# Nanobody swaps around a histidine of a DUF3253 protein

A histidine on a helix marked the centre of this site, with five side chains of the starting nanobody gathered around it. It belonged to the target, a DUF3253 domain-containing protein from Alphaproteobacteria. All structures and outcomes here are a model's predictions, plausible but never checked by experiment.

Target: MTDMETPEGKSPAKDDPVAVAILGALANVSSLSFKDIAVHIAEHRRRPKDGPELWKRYLNAVKQQAVFLARQGRVEIIRKGEVADPNDFKGIVRLRLAQKKPK

Starting nanobody: EVQLVESGGGLVQPGGSLTLSCAASGFTVSDYLMAWYRQAPGKKRELVAGIYSRGTTFYDDSVKGRFTISRDNAKNSVYLQMNSLRAEDTAVYYCARWNPFGGGSINAVWGQGTLVTVSS

Predicted complex (target, then binder):
Amino acid sequence: MTDMETPEGKSPAKDDPVAVAILGALANVSSLSFKDIAVHIAEHRRRPKDGPELWKRYLNAVKQQAVFLARQGRVEIIRKGEVADPNDFKGIVRLRLAQKKPK
Amino acid sequence: EVQLVESGGGLVQPGGSLTLSCAASGFTVSDYLMAWYRQAPGKKRELVAGIYSRGTTFYDDSVKGRFTISRDNAKNSVYLQMNSLRAEDTAVYYCARWNPFGGGSINAVWGQGTLVTVSS
């Protein structure tokens, strides 16, 4: 019962596992870089033979899912303290959960 | 019974240092991801630092270069060394078993917290 309570009263489409990881990682922080999130994923999935650079394998997926979530209004990409256009941004950015505000 | 007990908080001047300790019982800290969180008045509890089972560490940007998380497996304890303290570091600090994907609230195991006050 409780897992079906979404903001719009619909069951959401299943999110990609990387999107789920992004949202979970952001829950108790002000922001994270894409690398921070990739490291969290890598450290959770790391096996004994994986090297220290495992996080690099997740970086592109993190970027793709961050843009997807930002287009949905669920996260914000932050550049120089300002919300960036998820379709057109450059440089060093951070990611945060979208702030609740009037449309 | 699973328990986490934080200690080491207190009043300190800006620029000062404190070491927080987290003693665990009922489980082995090296089997889990462990973290320090903090909650300032009127704010949500925030992740400060984490340590993975293999020893890799994570720090929030606001504390990088100033705070160090560490673990002593022989004492079943986690520590937070806090240097160059600032007024904005004032908060209740909590130790937790860390789930970086579910936020701290999904972890059912938290300590009671230790207060750090940074004031001139």

Numbering runs sequentially along each chain rather than by an antibody scheme, and residues are the binder's unless assigned to the target.

The histidine was target H40, surrounded by Y52 and F58 from CDR2 and W98, P100 and F101 from CDR3. In the framework, Y37, R45 and L47 met the target loop at N28, while D61 formed a salt bridge with target R94. Each variant was compared with the parent sequence, meaning the best design up to that point.

## T56->S

T56 in CDR2 hydrogen-bonded to target E43. With serine there, the variant was predicted to bind better and became the parent sequence. S56 only grazed that glutamate, so the bond seemed dispensable, though the contacts did not explain the gain.

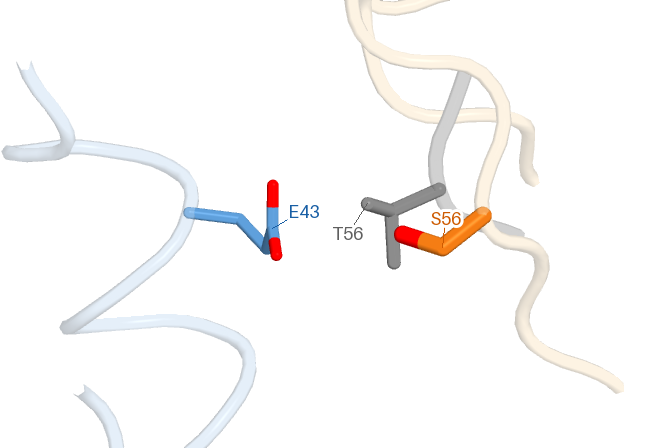
T56->S beside target E43, with the old side chain gray, the new one orange and target residues blue. Each close-up shows one of several predicted models, with close polar atoms joined by dashes; the description keeps to bonds found in a majority of the models.

## P100->I

P100 in CDR3 rested against target H40. Computed binding went down sharply, and the model could not place the variant reliably. Proline restricts the backbone, so it may have shaped the loop as well as touching the histidine.

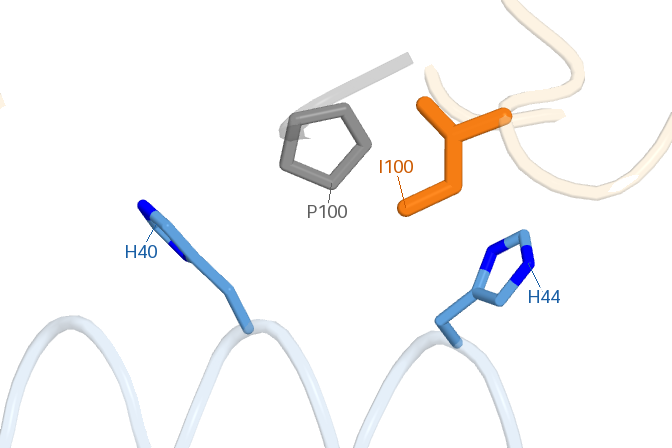
P100->I overlaid on the parent's pose, with target H40 and H44.

## S105->G

S105 in CDR3 had no lasting contact with the target. The swap brought a large predicted loss and left the binding position uncertain. Contacts offered no explanation, although glycine may have loosened this version of the loop.

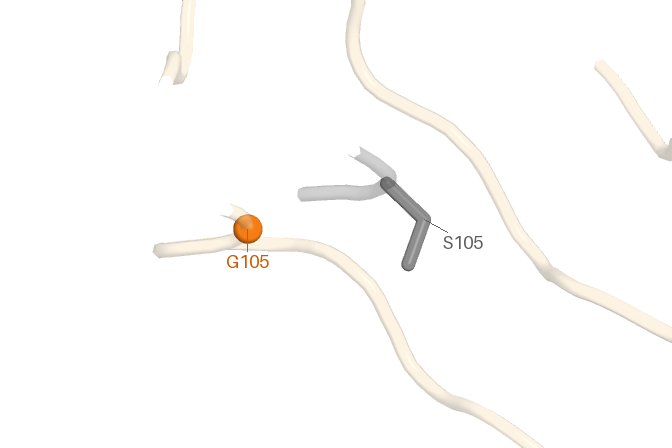
S105->G overlaid on the parent's pose, with no target residue nearby.

## Y52->N + F58->Q + P100->H

All three original residues touched target H40, Y52 with a hydrogen bond. Y52 also reached target V39 and E43, and F58 target L32 and D36. Predicted binding was far weaker, with no dependable complex. Stripping rings from around the histidine was a plausible cause, but no swap was isolated.

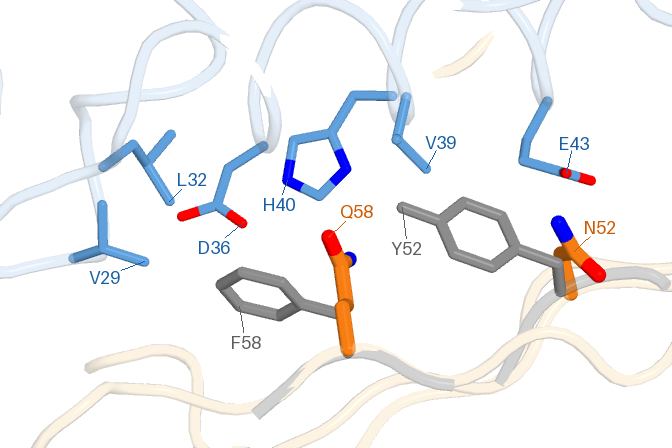
F58->Q and Y52->N on the parent's pose, near target L32, D36, H40 and E43.

## G102->S

G102 in CDR3 shared a backbone hydrogen bond with target G24. The variant was predicted to bind much more weakly and found no convincing fit. In this parent sequence, the loop may have needed a bend that glycine adopts more easily.

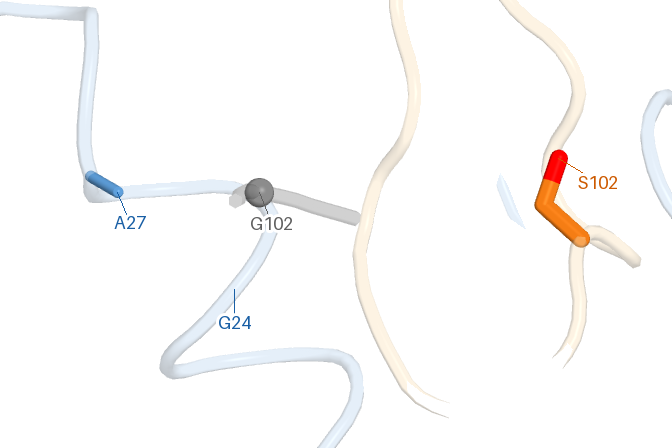
G102->S on the parent's pose, beside target G24 and A27.

## P100->V + F101->T + G102->D

Along this CDR3 stretch, P100 touched target H40, F101 lay against target A21, H40, I41 and H44, and G102 bonded to target G24. A large predicted loss followed, with no reliable placement. Changing three consecutive residues may have reshaped the loop.

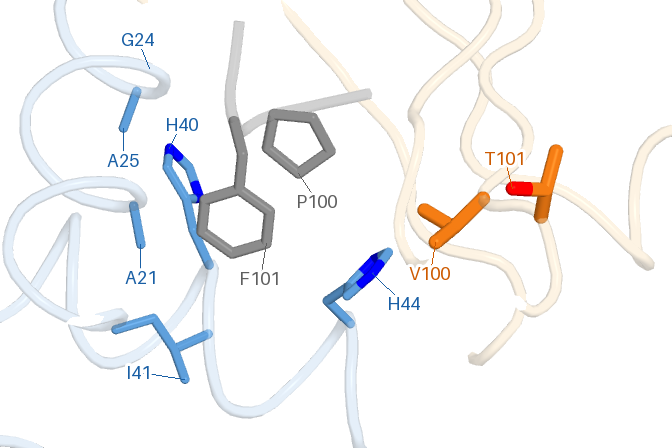
F101->T and P100->V on the parent's pose, near target A21, H40, I41 and H44.

## Y52->H + F101->L + G102->Q

Y52 and F101 both leaned on the target's H40 helix, while G102 held target G24. Computed binding fell steeply, and the new contacts were uncertain. Either aromatic swap, or the loss of glycine, could have contributed.

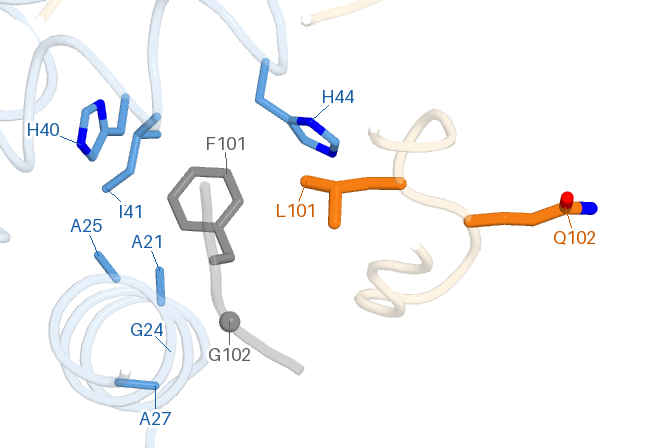
F101->L and G102->Q on the parent's pose, near target A21, G24, H40 and H44.

## Y52->H + G102->L + G104->Q

Y52 and G102 hydrogen-bonded to target H40 and G24 respectively, and G104 in CDR3 brushed target N28. This variant was predicted to bind far worse, without a trustworthy pose. Larger side chains may have crowded the loop, though the tyrosine swap might have sufficed.

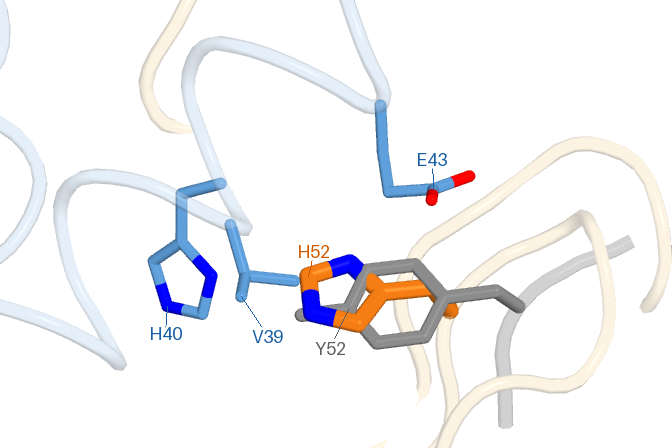
Y52->H with target V39, H40 and E43.

## Y52->Q + R54->Y + G102->T

R54 in CDR2 lay against target R46, a like charge, while Y52 and G102 bonded to target H40 and G24. Predicted binding was much weaker, and no clear arrangement emerged. Any benefit of easing the repulsion may have been masked by the other swaps.

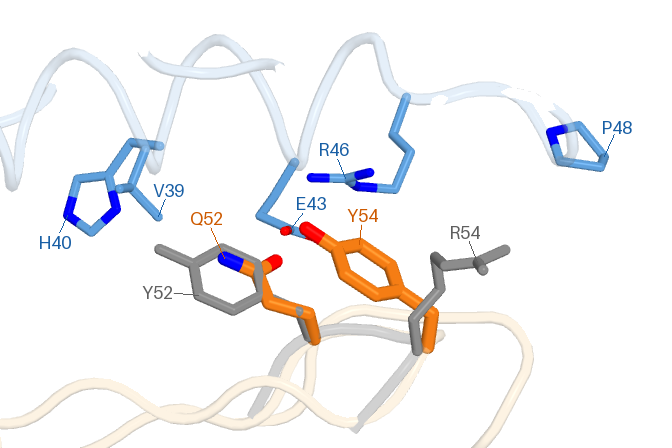
R54->Y and Y52->Q on the parent's pose, near target H40, E43 and R46.

## L33->H + G102->S + S105->G

Neither L33 in CDR1 nor S105 touched the target consistently, whereas G102 bonded to target G24. Computed binding went up, and all three swaps entered the parent sequence.

H33 lightly touched target E43, S102 lost the backbone bond, and G105 made no stable contact. Elsewhere, F101 gained target A25 and Y52 lost target V39. Both CDR3 swaps had been large predicted losses alone, so their effects apparently depended on context. Moving a glycine along the loop may have preserved its flexibility, or H33 may have compensated.

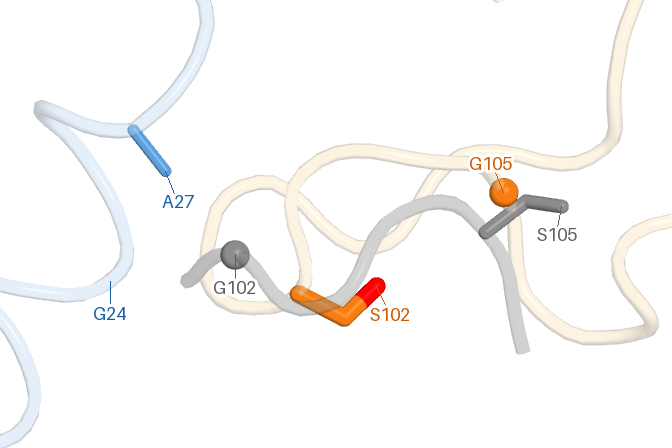
G102->S and S105->G with target G24 and A27.

## G103->P

G103 in CDR3 skimmed target G24 and N28. Predicted binding was essentially unchanged, so the parent sequence kept glycine. Proline settled against target A27, a small nonpolar contact that apparently added little.

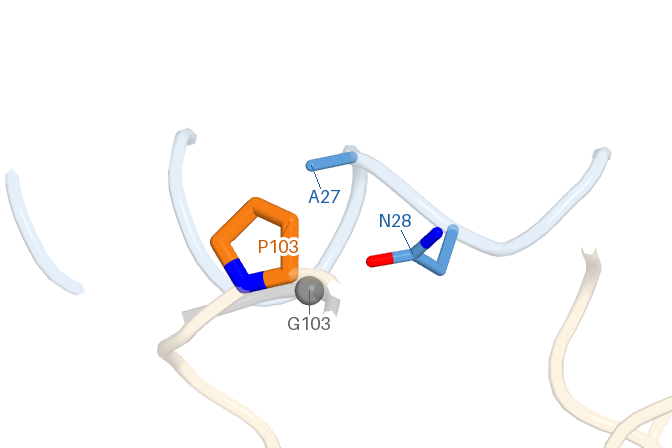
G103->P with target A27 and N28.

## R54->E + F58->L + P100->M

R54 sat by target R46, F58 covered target L32, D36 and H40, and P100 touched the same histidine. The outcome was a large predicted loss with no credible docking. Glutamate could in principle attract the target arginine, but disturbed packing around the histidine may have mattered more.

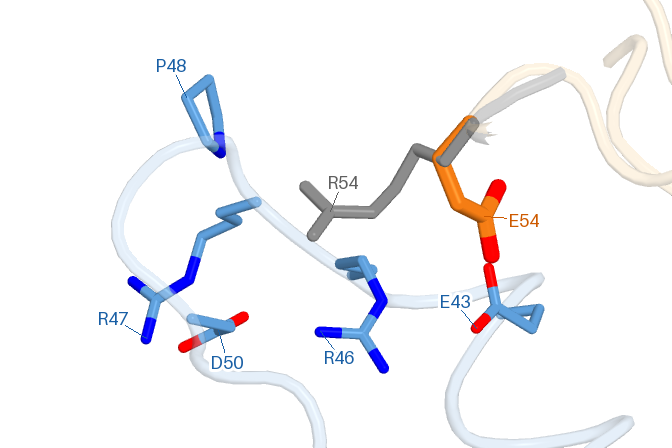
R54->E on the parent's pose, near target E43, R46 and R47.

## F58->G

F58 spanned target L32, D36 and H40. Without its side chain, the nanobody was predicted to bind far more weakly and could not be positioned with confidence. The ring probably supplied a broad packing surface that glycine could not replace.

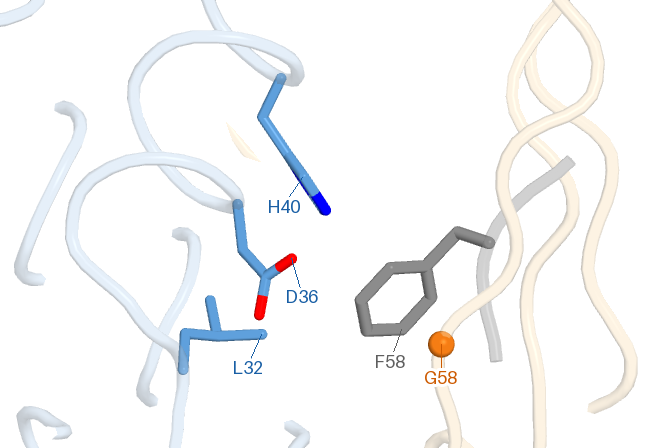
F58->G with target L32, D36 and H40.

## S53->R + G103->P + I106->G

S53 in CDR2 and I106 in CDR3 lacked persistent target contacts, and G103 grazed target G24 and N28. The variant was predicted to bind more tightly and became the parent sequence.

R53 brushed target E43 and R46, P103 rested on target A27, and G106 stayed uninvolved. Y52 also regained target V39. Since G103->P alone had been neutral, the gain probably required at least one of the other swaps.

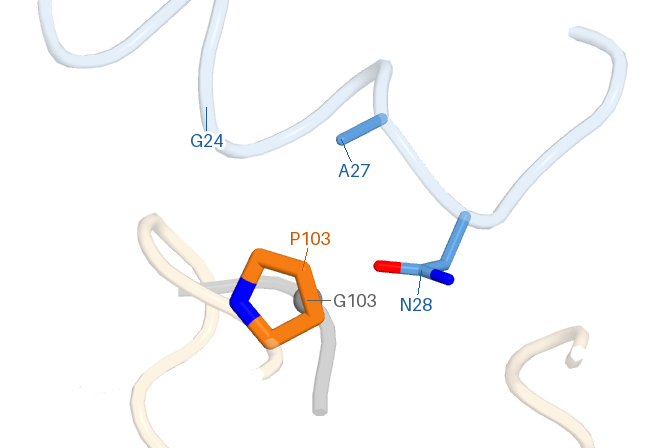
G103->P with target G24, A27 and N28.

## Y52->L

Y52 lay across target V39, H40 and E43 and hydrogen-bonded to the histidine. Computed binding dropped a long way, leaving no well-defined complex. Leucine is hydrophobic but lacks the flat ring and hydroxyl that presumably suited this partly polar surface.

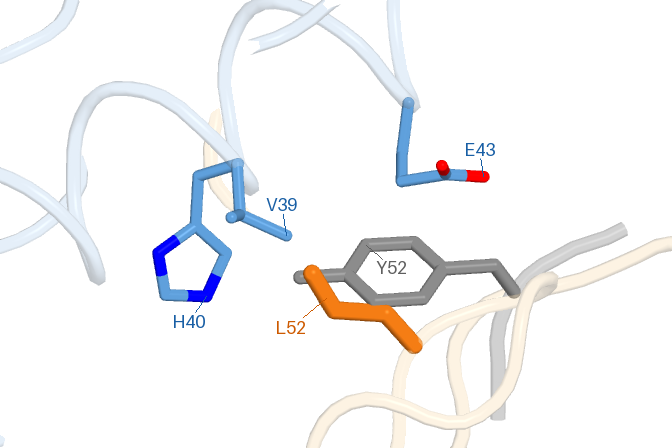
Y52->L with target V39, H40 and E43.

## Y52->M + S56->T + P103->A

Y52 bonded to target H40, S56 just reached target E43, and P103 touched target A27. Predicted binding was far weaker, and the pose was unresolved. Losing tyrosine was the likeliest cause, although undoing the earlier swap at 56 or removing proline may have contributed.

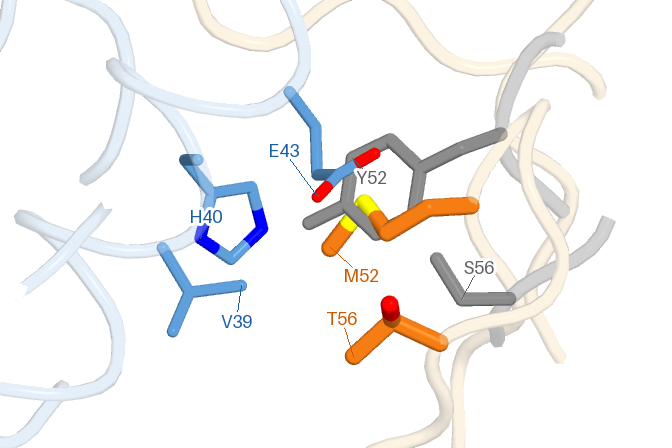
Y52->M and S56->T with target V39, H40 and E43.

## F101->T

F101 contacted target A21, A25, H40, I41 and H44. Threonine produced a large predicted gain and was carried into the parent sequence.

T101 kept target A21, H40 and I41, while P103 now also pressed on target G24. The smaller side chain may have let CDR3 sit more snugly against the helices. This swap had earlier been part of a large predicted loss, but with P100->V + G102->D and in a different parent sequence.

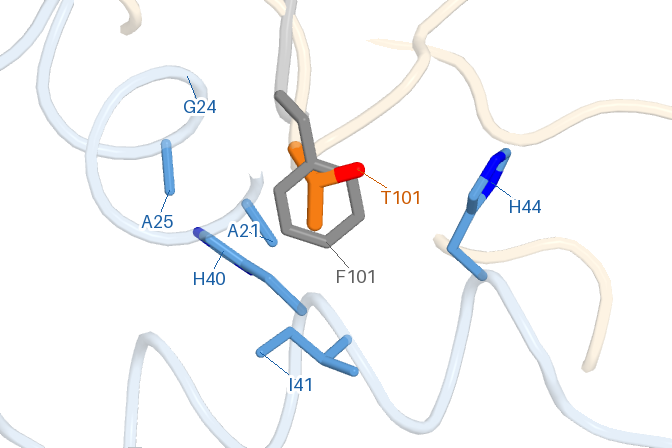
F101->T with target A21, G24, A25, H40, I41 and H44.

## Y52->K

Y52 still covered target V39, H40 and E43. The lysine variant was predicted to bind much worse, with no reliable fit. Although lysine could pair with the glutamate, a flexible charged chain apparently could not replace the ring and its hydrogen bond.

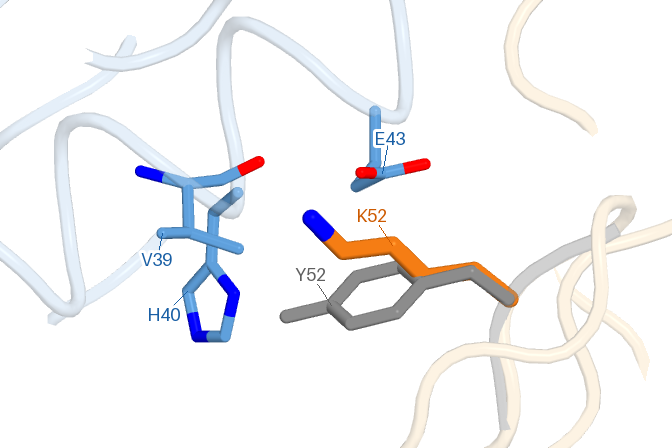
Y52->K on the parent's pose, with target V39, H40 and E43.

## Y52->H

Here a smaller ring replaced the tyrosine that touched target V39, H40 and E43. Computed binding went down greatly. H52 kept contact only with target E43, and the hydrogen bond to target H40 was gone. Tyrosine's reach and hydroxyl therefore seemed to matter beyond aromatic character alone.

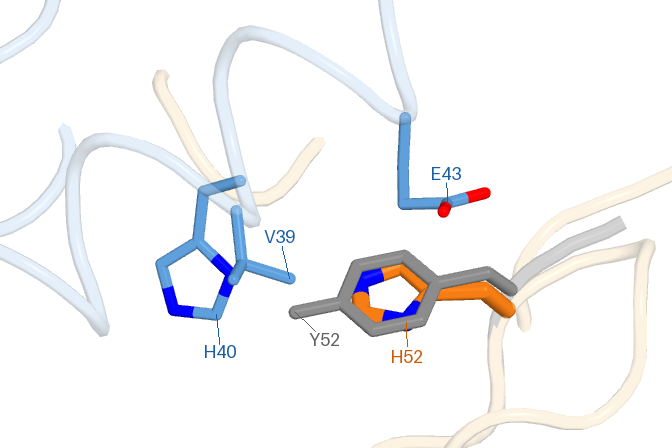
Y52->H with target V39, H40 and E43.

## The best design and what the target favored

The best design was the variant made by the single F101->T swap. It carried L33->H + S53->R + T56->S + F101->T + G102->S + G103->P + S105->G + I106->G and was predicted to bind far better than the start, with a confidently modelled interface.

Final sequence: EVQLVESGGGLVQPGGSLTLSCAASGFTVSDYHMAWYRQAPGKKRELVAGIYRRGSTFYDDSVKGRFTISRDNAKNSVYLQMNSLRAEDTAVYYCARWNPTSPGGGNAVWGQGTLVTVSS

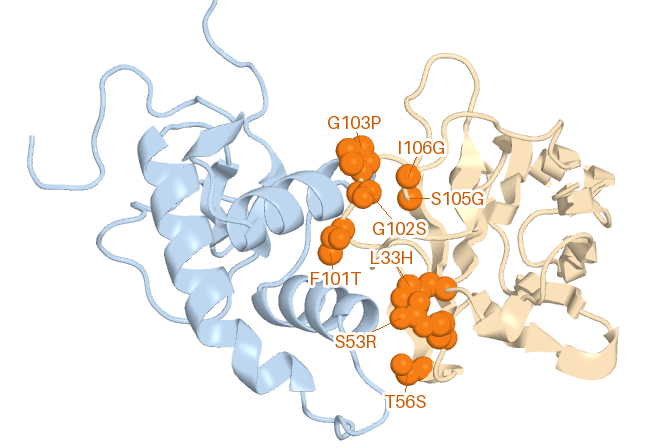
The whole final complex, with the target pale blue, the binder pale orange and side chains that differ from the start as orange spheres.

The predictions favored enclosing target H40 with rings: tyrosine at 52 for packing and a hydrogen bond, phenylalanine at 58, and proline at 100, alongside the untested W98. At 101 they preferred compact threonine to phenylalanine, with P103 nearby lying on target G24 and A27.

Polar contacts lined the rim. H33 bonded to the backbone of target E43, R54 formed a salt bridge with that glutamate, N99 bonded to target H44, and G104 to target N28. The unchanged framework held target N28, V29 and R94.

The predictions argued against replacing Y52, F58 or P100, since every variant that did so lost heavily. They also disfavored changing 102 or 105 alone, although serine and glycine were accepted there together with H33.